Student: The target is a DUF1643 domain-containing protein from Cyanophyceae: MPYKQRLYPWVLVRLLPKMQGVTVAQYRSRSDADGHLCILRRLMPNAQFVVMFNPGLPPEYQQNSR

The starting nanobody, numbered sequentially along its chain, is: EVQLVESGGGLVQPGRSLTLSCAASGFTISSGVVTWYRQAPGKQRELVAFILPRLADEADSVKGRFTISRDNAKNSIYLQMNSLRPEDTALYYCAAYGLKGASESDDADYWGQGTQVTVSS

Predicted starting complex, target first:
């Protein structure tokens, strides 16, 4: 069975109030994710976006903070 | 060959609605950041809306009146324009970013040629 997370482990996440994060896109390479991150920051300068490496579960299932 | 083709423009009366389409060929439209821009004569180009797989937004100047959407089966994006005003008169065109795997560029990878919207009594 193909695991989509293993094939597209780079995740672009929009940070929302109350410590919520919403995945807006997934990518095979960090380069593509970083490129889209730069574009989104220009288009929505007041929103917060991050790129994360997530080879397993989406970020909203993780309980640990860093 | 990659193409973006806009359609749906025309002459409408103030207060009416219009739906623009941007059809992509040669690439999968959900693979990039796709935008609508508009430009009136003598004015700077203005971002109207953009869309990604799980994010869509419209510029503050049109929010509540315009809505961007995507149909992956038709490889197209749309701009629904309601409550049109004379100030919305412009050439509307779409652009696509982040399709060539490039590390970064401020210019879009592909541009459409545009469809004219004219709002007049």
């Amino acid at each position: 069975m193909p695991y989509k997370q293993r094939l597209y482990p780079w995740v672009l996440v929009r940070l929302l109030p109350k410590m919520q994060g919403v995945t807006v896109a997934q990518y095979r390479s960090r380069s593509d994710a970083d490129g889209h991150l730069c574009i989104l920051r220009r288009l929505m300068p007041n929103a917060q976006f991050v790129v994360m490496f997530n080879p397993g579960l989406p970020p909203e299932y993780q309980q640990n903070s860093r | 060959e990659v193409q973006l083709v806009e359609s749906g423009g025309g002459l409408v009366q103030p207060g009416r609605s219009l739906t623009l389409s941007c059809a992509a060929s040669g690439f999968t439209i959900s693979s990039g950041v796709v935008t609508w821009y508009r430009q009136a004569p003598g004015k700077q180009r203005e971002l109207v809306a953009f869309i990604l797989p799980r994010l869509a937004d419209e510029a503050d100047s049109v929010k509540g009146r315009f809505t961007i959407s995507r149909d992956n089966a038709k490889n197209s994006i749309y701009l629904q324009m309601n409550s049109l005003r004379p100030e919305d008169t412009a050439l509307y065109y779409c652009a696509a970013y982040g399709l060539k795997g490039a590390s970064e560029s401020d210019d879009a990878d592909y541009w459409g040629q545009g469809t004219q919207v004219t709002v007049s009594s």

Tutor: All structures and binding effects here are computed estimates that would need confirming by experiment.

Student: Before I order the binder with Ser103 to Gly and Ser105 to Pro, do they hurt binding?

Tutor: No, they are predicted to help, and this becomes the running best. In the binder's CDR3 loop, Ser105 only grazes target Arg42, and neither new residue holds a contact. However, binder Leu99 now rests against target Tyr27 and Asp32, so flexible glycine and rigid proline may work by reshaping the loop.

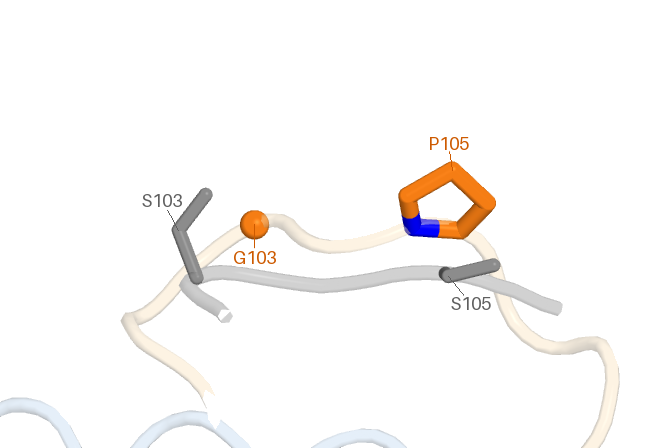
Ser103 to Gly and Ser105 to Pro, with old side chains gray and new ones orange; target residues, blue in other close-ups, are too distant to appear. Each close-up shows one of several predicted models, with close polar atoms joined by dashes; the text follows the consensus of the predictions, so the two can differ.

Student: Does the Asp57 to Glu design outperform the running best?

Tutor: Yes, in predicted binding, and it is carried forward. In CDR2, Asp57 hardly reaches target Met44. Glutamate lies against it and forms a salt bridge with target Arg14, probably because its extra carbon carries the same charge farther.

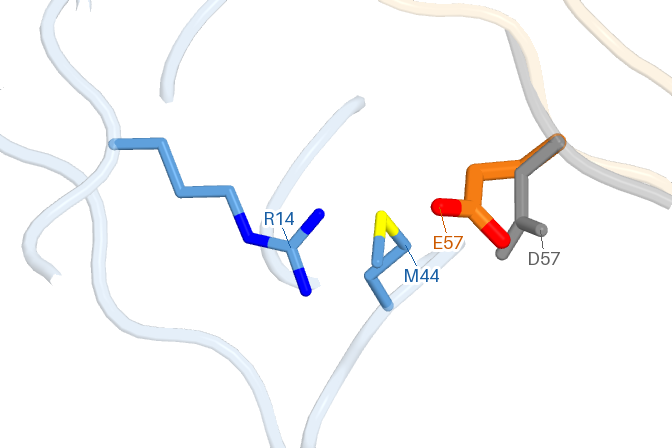
Asp57 to Glu, with target Arg14 and Met44.

Student: Assume Gly32 to Tyr and Leu52 to Phe are introduced. Is binding predicted to drop?

Tutor: Yes, it is. Tyr32 in CDR1 finds no lasting partner. Phe52 keeps leucine's contact with target Leu40 and adds target Val24, Ala25 and His36, while binder Pro53 loses Ala25. Touching more residues need not mean fitting better, though either replacement could be responsible.

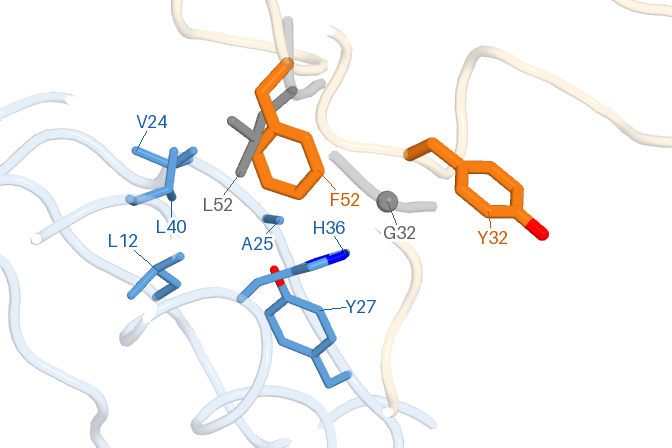
Gly32 to Tyr and Leu52 to Phe, with target Val24, Ala25, His36 and Leu40.

Student: Relative to the running best, is the Phe50 to Pro design tighter or looser?

Tutor: Far looser, by prediction, with no reliable placement on the target. The binder's Phe50 ring, in CDR2, covers target Leu40, Leu43 and Met44. Proline probably cannot span that hydrophobic patch, and may also distort the backbone.

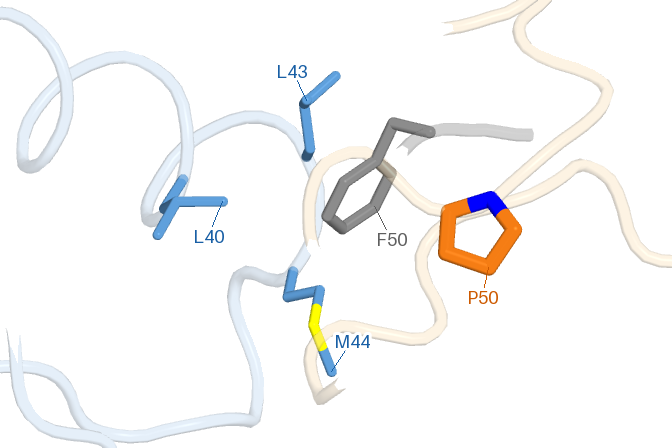
Phe50 to Pro, overlaid on the earlier pose, with target Leu40, Leu43 and Met44.

Student: Before Ala102 to Gly goes on the order sheet, does it hurt binding?

Tutor: No, it is predicted to be essentially neutral, so the running best stands. The backbone of binder Ala102 hydrogen-bonds to target Ser31, which glycine merely brushes. Those bonds seem to contribute little.

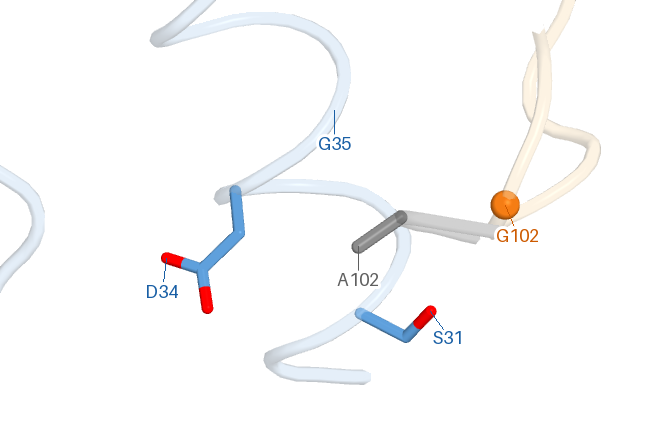
Ala102 to Gly, with target Ser31, Asp34 and Gly35.

Student: Does Val33 to Tyr with Glu57 to Trp outperform the running best?

Tutor: No, it is predicted to underperform badly, and no convincing complex emerges. Val33 in CDR1 sits against target His36, where tyrosine may be too bulky, while tryptophan cannot keep the salt bridge to target Arg14. Their effects cannot be separated.

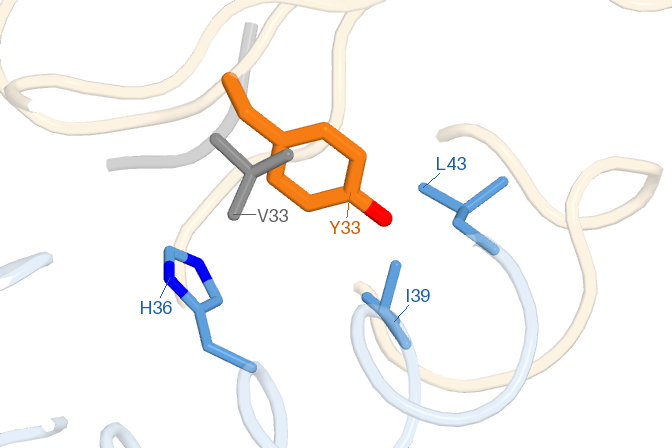
Val33 to Tyr, with target His36, Ile39 and Leu43.

Student: Suppose we introduce Phe50 to Asp and Glu57 to Asp. Is binding predicted to drop?

Tutor: Yes, steeply, leaving the binding geometry uncertain. Asp50 would put a charge against target Leu40, Leu43 and Met44, where shedding its water is probably costly. Asp57 also undoes the earlier gain in reach toward target Arg14.

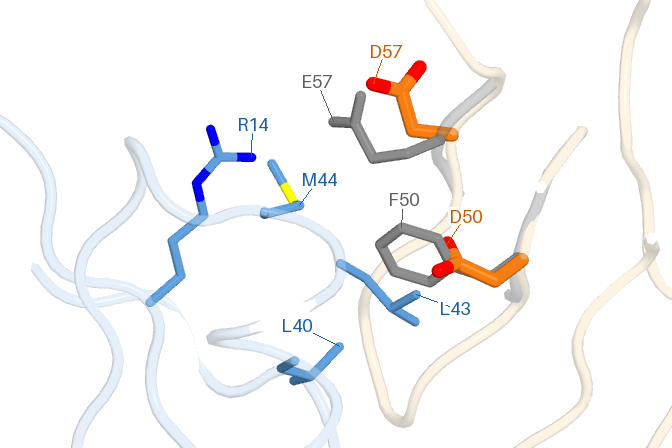
Phe50 to Asp and Glu57 to Asp, overlaid on the earlier pose, with target Arg14, Leu40, Leu43 and Met44.

Student: Is the Arg54 to Asn design tighter or looser than the running best?

Tutor: Neither; predicted affinity is about level, and Arg54 stays. Both residues touch target Val24 and hydrogen-bond to it backbone to backbone. Asparagine trades packing against target Thr23 for a bond to its backbone, so arginine's charge looks dispensable.

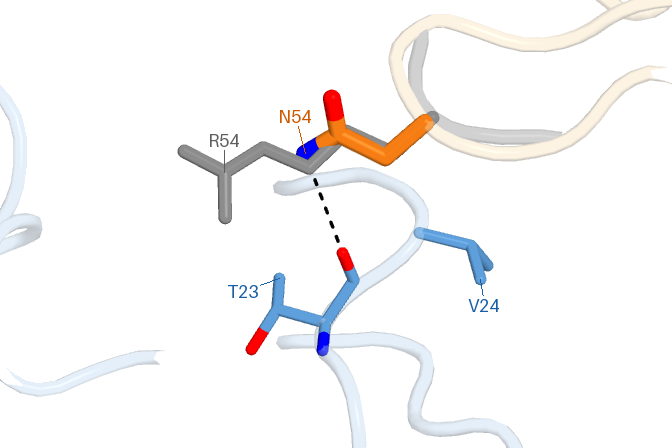
Arg54 to Asn, with target Thr23 and Val24.

Student: Before I order Gly98 to Ile, Ala102 to Pro and Pro105 to Thr together, do they hurt?

Tutor: Yes, predicted binding suffers. Ile98 loses glycine's backbone hydrogen bond to target His36. Pro102 touches target Ser31 without alanine's hydrogen bonds, and Thr105 gives up faint contacts with target Cys38 and Arg42. CDR3 may change shape, but no single replacement can be blamed.

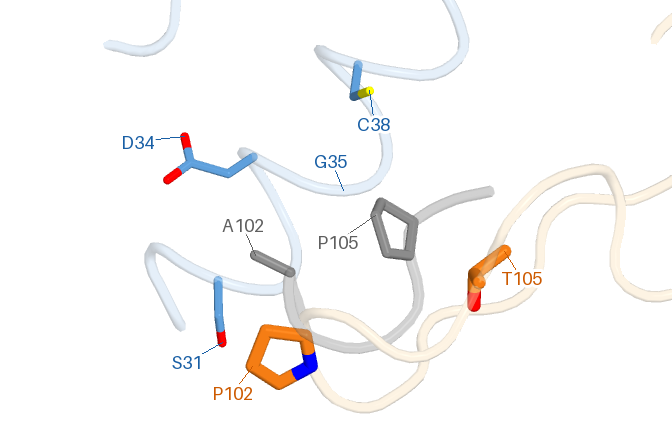
Ala102 to Pro and Pro105 to Thr, with target Ser31, Asp34, Gly35 and Cys38.

Student: Does Phe50 to Tyr with Leu99 to Trp beat the running best?

Tutor: No, its predicted binding falls far short, with no dependable docking. Tyrosine may bury a hydroxyl among target Leu40, Leu43 and Met44, or tryptophan may overfill leucine's place beside target Tyr27 and Asp32.

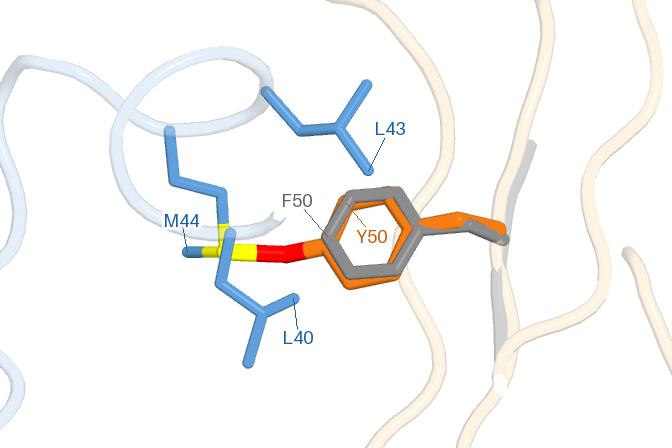
Phe50 to Tyr, with target Leu40, Leu43 and Met44.

Student: Assume Pro53 to Ser, Lys100 to Thr and Asp106 to Leu. Is binding predicted to drop?

Tutor: No, it is predicted to stay level, and none is kept. Ser53 still touches target Ala25 and adds a hydrogen bond to the target's Val24 backbone. Binder Leu52 and Leu55 gain packing, but binder Arg54 loses its contacts. Thr100 gives up a slight touch on target Asp32, and Leu106 loses a backbone bond to target Arg42. Gains and losses may cancel.

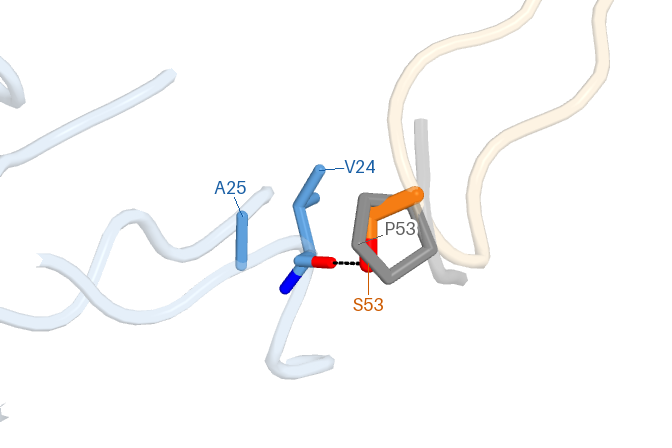
Pro53 to Ser, with target Val24 and Ala25.

Student: Is the design with Gly98 to Ile and Asp107 to Tyr tighter or looser than the running best?

Tutor: Looser, as modelled. Asp107 has no stable partner, whereas tyrosine lies against target Ile39 and hydrogen-bonds to target Arg42. Ile98, however, loses the backbone bond to target His36. Isoleucine's cost may outweigh tyrosine's contacts, though neither is tested alone.

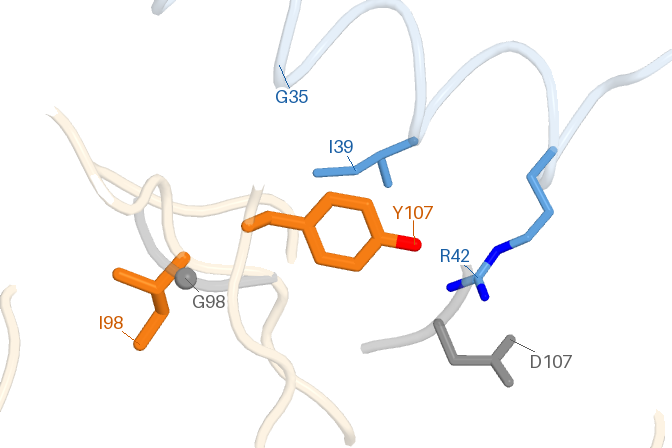
Gly98 to Ile and Asp107 to Tyr, with target Gly35, Ile39 and Arg42.

Student: Before I list Arg54 to Ile, Ala102 to Leu and Asp106 to Ser for ordering, do they hurt binding?

Tutor: Yes, severely in the prediction, which gives no trustworthy complex. The original residues make backbone hydrogen bonds to target Val24, Ser31 and Arg42, respectively. Each bond is lost in some neutral design, so the contacts do not readily explain a fall this large.

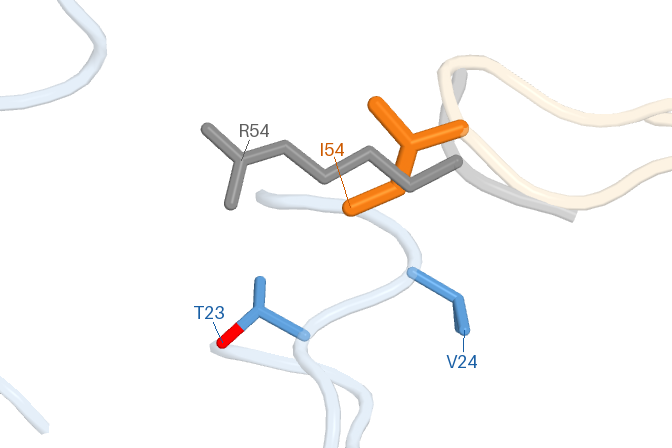
Arg54 to Ile, with target Thr23 and Val24.

Student: Does Leu52 to Asn with Tyr97 to Phe outperform the running best?

Tutor: No, it is expected to bind far worse, and its placement is unresolved. Binder Leu52 meets target Leu40, a greasy neighbor that probably suits polar asparagine poorly. Phe97 retains the ring that meets target Ile39, but the missing hydroxyl could matter too.

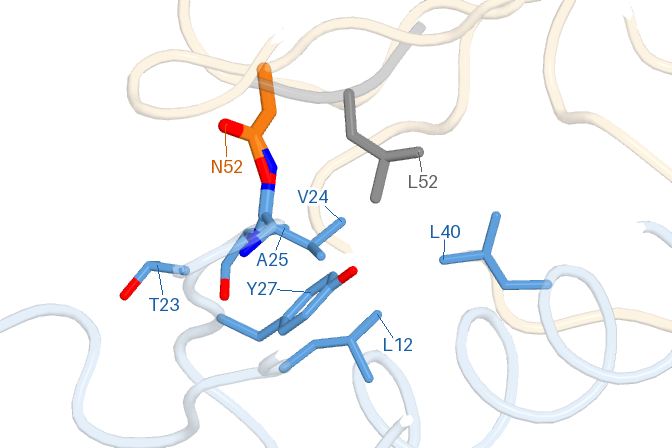
Leu52 to Asn, with target Leu12, Val24, Tyr27 and Leu40.

Student: If Arg54 to Leu and Leu99 to Lys are introduced, is binding predicted to drop?

Tutor: Yes, a drop is predicted. Leu54 preserves arginine's contacts with target Thr23 and Val24. Lys99 loses leucine's packing against target Tyr27 and Asp32 and only skims target His36. That points toward position 99, without isolating it.

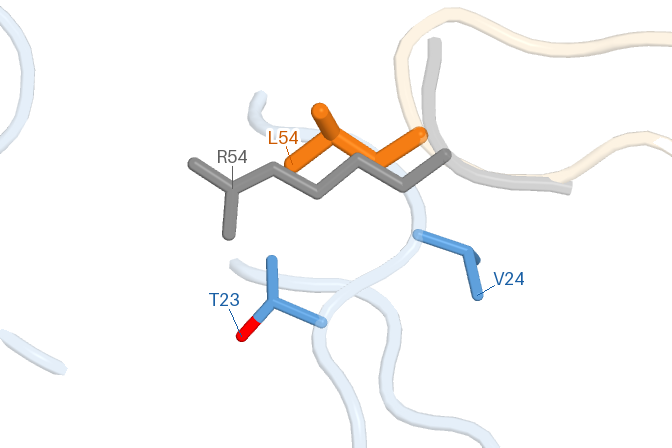
Arg54 to Leu, with target Thr23 and Val24.

Student: With Arg54 to Tyr, Leu55 to Val and Lys100 to Val, is the design tighter or looser?

Tutor: Much looser, by prediction, with no clear bound arrangement. Binder Leu55 reaches target Val24 and Phe49, which shorter valine might miss. Tyr54 might crowd the target strand at Thr23 and Val24, while Lys100 has only a glancing contact with target Asp32 to lose. Any of them could contribute.

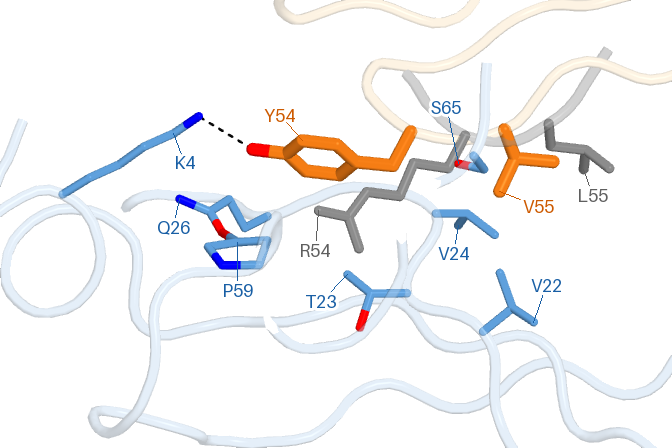
Arg54 to Tyr and Leu55 to Val, with target Val22, Thr23, Val24 and Gln26.

Student: Before I order Tyr97 to His, Leu99 to Lys and Ala102 to Asp, tell me: do they hurt?

Tutor: Yes, computed binding suffers. His97 still meets target Ile39, and Lys99 keeps target Asp32 but loses target Tyr27. Asp102 lets go of target Ser31, and binder Gly98 loses its bond to target His36. Placing lysine beside an acid apparently does not make up for these losses.

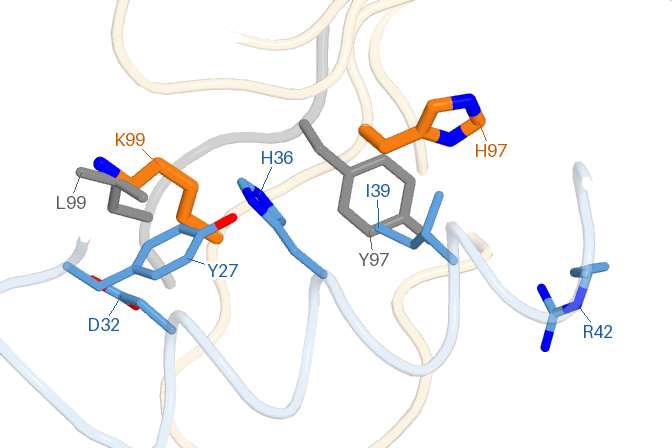
Tyr97 to His and Leu99 to Lys, with target Tyr27, Asp32, His36 and Ile39.

Student: Does the design with Pro53 to Gly, Gly98 to Leu and Asp107 to Tyr outperform the running best?

Tutor: Yes, it is predicted to, and all three are carried forward. Tyr107 settles against target Cys38 and Ile39, although Leu98 loses the bond to target His36 and Gly53 has little of proline's contact with target Ala25. The binder shifts: its Leu52 gains target Val24 and His36, and its Leu55 gains target Leu40, while its Leu47 and Arg54 lose packing. Tyr107 also appears in a poorer design, so the benefit probably depends on the combination.

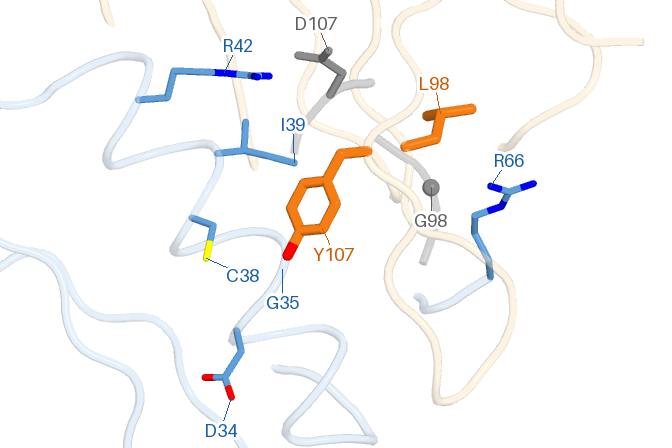
Gly98 to Leu and Asp107 to Tyr, with target Gly35, Cys38, Ile39 and Arg42.

Student: Assume Glu104 to Ser and Ala108 to Val are added. Is binding predicted to drop?

Tutor: No, it is predicted to rise, and both are kept. Neither old residue holds a contact, nor does Val108, and Ser104 just grazes target Ser31. Binder Leu47 regains target Leu43, and binder Pro105 meets target Asp34. Removing a negative charge may ease the approach to that acidic residue, but the direct contacts explain little.

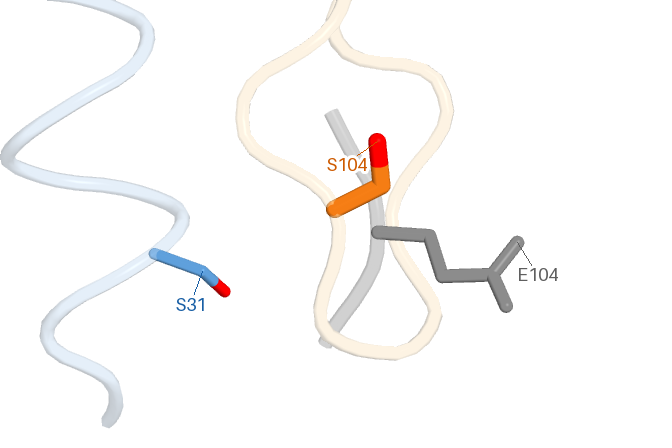
Glu104 to Ser, with target Ser31.

Student: Which design comes out best overall?

Tutor: This one, predicted to bind far better than the start, in a confidently modelled complex. It carries Pro53 to Gly, Asp57 to Glu, Gly98 to Leu, Ser103 to Gly, Glu104 to Ser, Ser105 to Pro, Asp107 to Tyr and Ala108 to Val.

Its sequence is: EVQLVESGGGLVQPGRSLTLSCAASGFTISSGVVTWYRQAPGKQRELVAFILGRLAEEADSVKGRFTISRDNAKNSIYLQMNSLRPEDTALYYCAAYLLKGAGSPDYVDYWGQGTQVTVSS

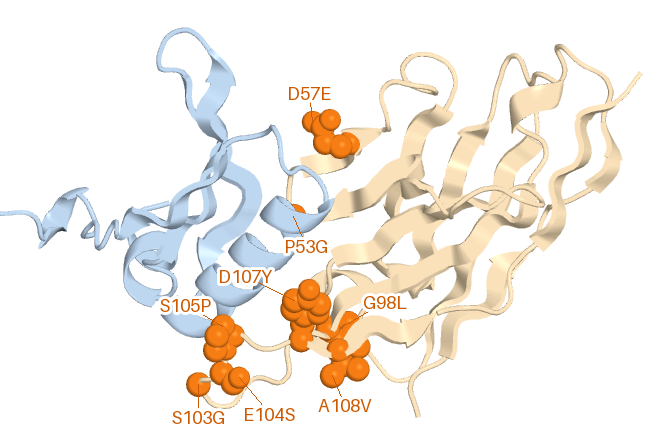
The whole final complex, with the target pale blue, the binder pale orange and side chains that differ from the start as orange spheres.

Student: What does this target want from a binder?

Tutor: The predictions favor a hydrophobic center built on CDR2: Phe50 over target Leu40, Leu43 and Met44, with binder Leu52 and Leu55 against target Val24 and Leu40. Around it, binder Val33 and Tyr97 meet target Ile39, and framework Leu47 meets target Leu43. Binder position 57 does better with an acid long enough to reach target Arg14, the only gain traced to a single replacement.

In CDR3, they favor Leu99 and Tyr107 along the target helix, with Gly103, Ser104 and Pro105 between them, though that evidence comes from combinations. Binder position 54 tolerates asparagine, and 102 tolerates glycine.

They argue most directly against proline at binder position 50. From combined replacements, they also suggest avoiding added polarity at 50 or 52, larger rings at 33, 52 or 57, a shorter side chain at 55, isoleucine at 98, and lysine or tryptophan at 99.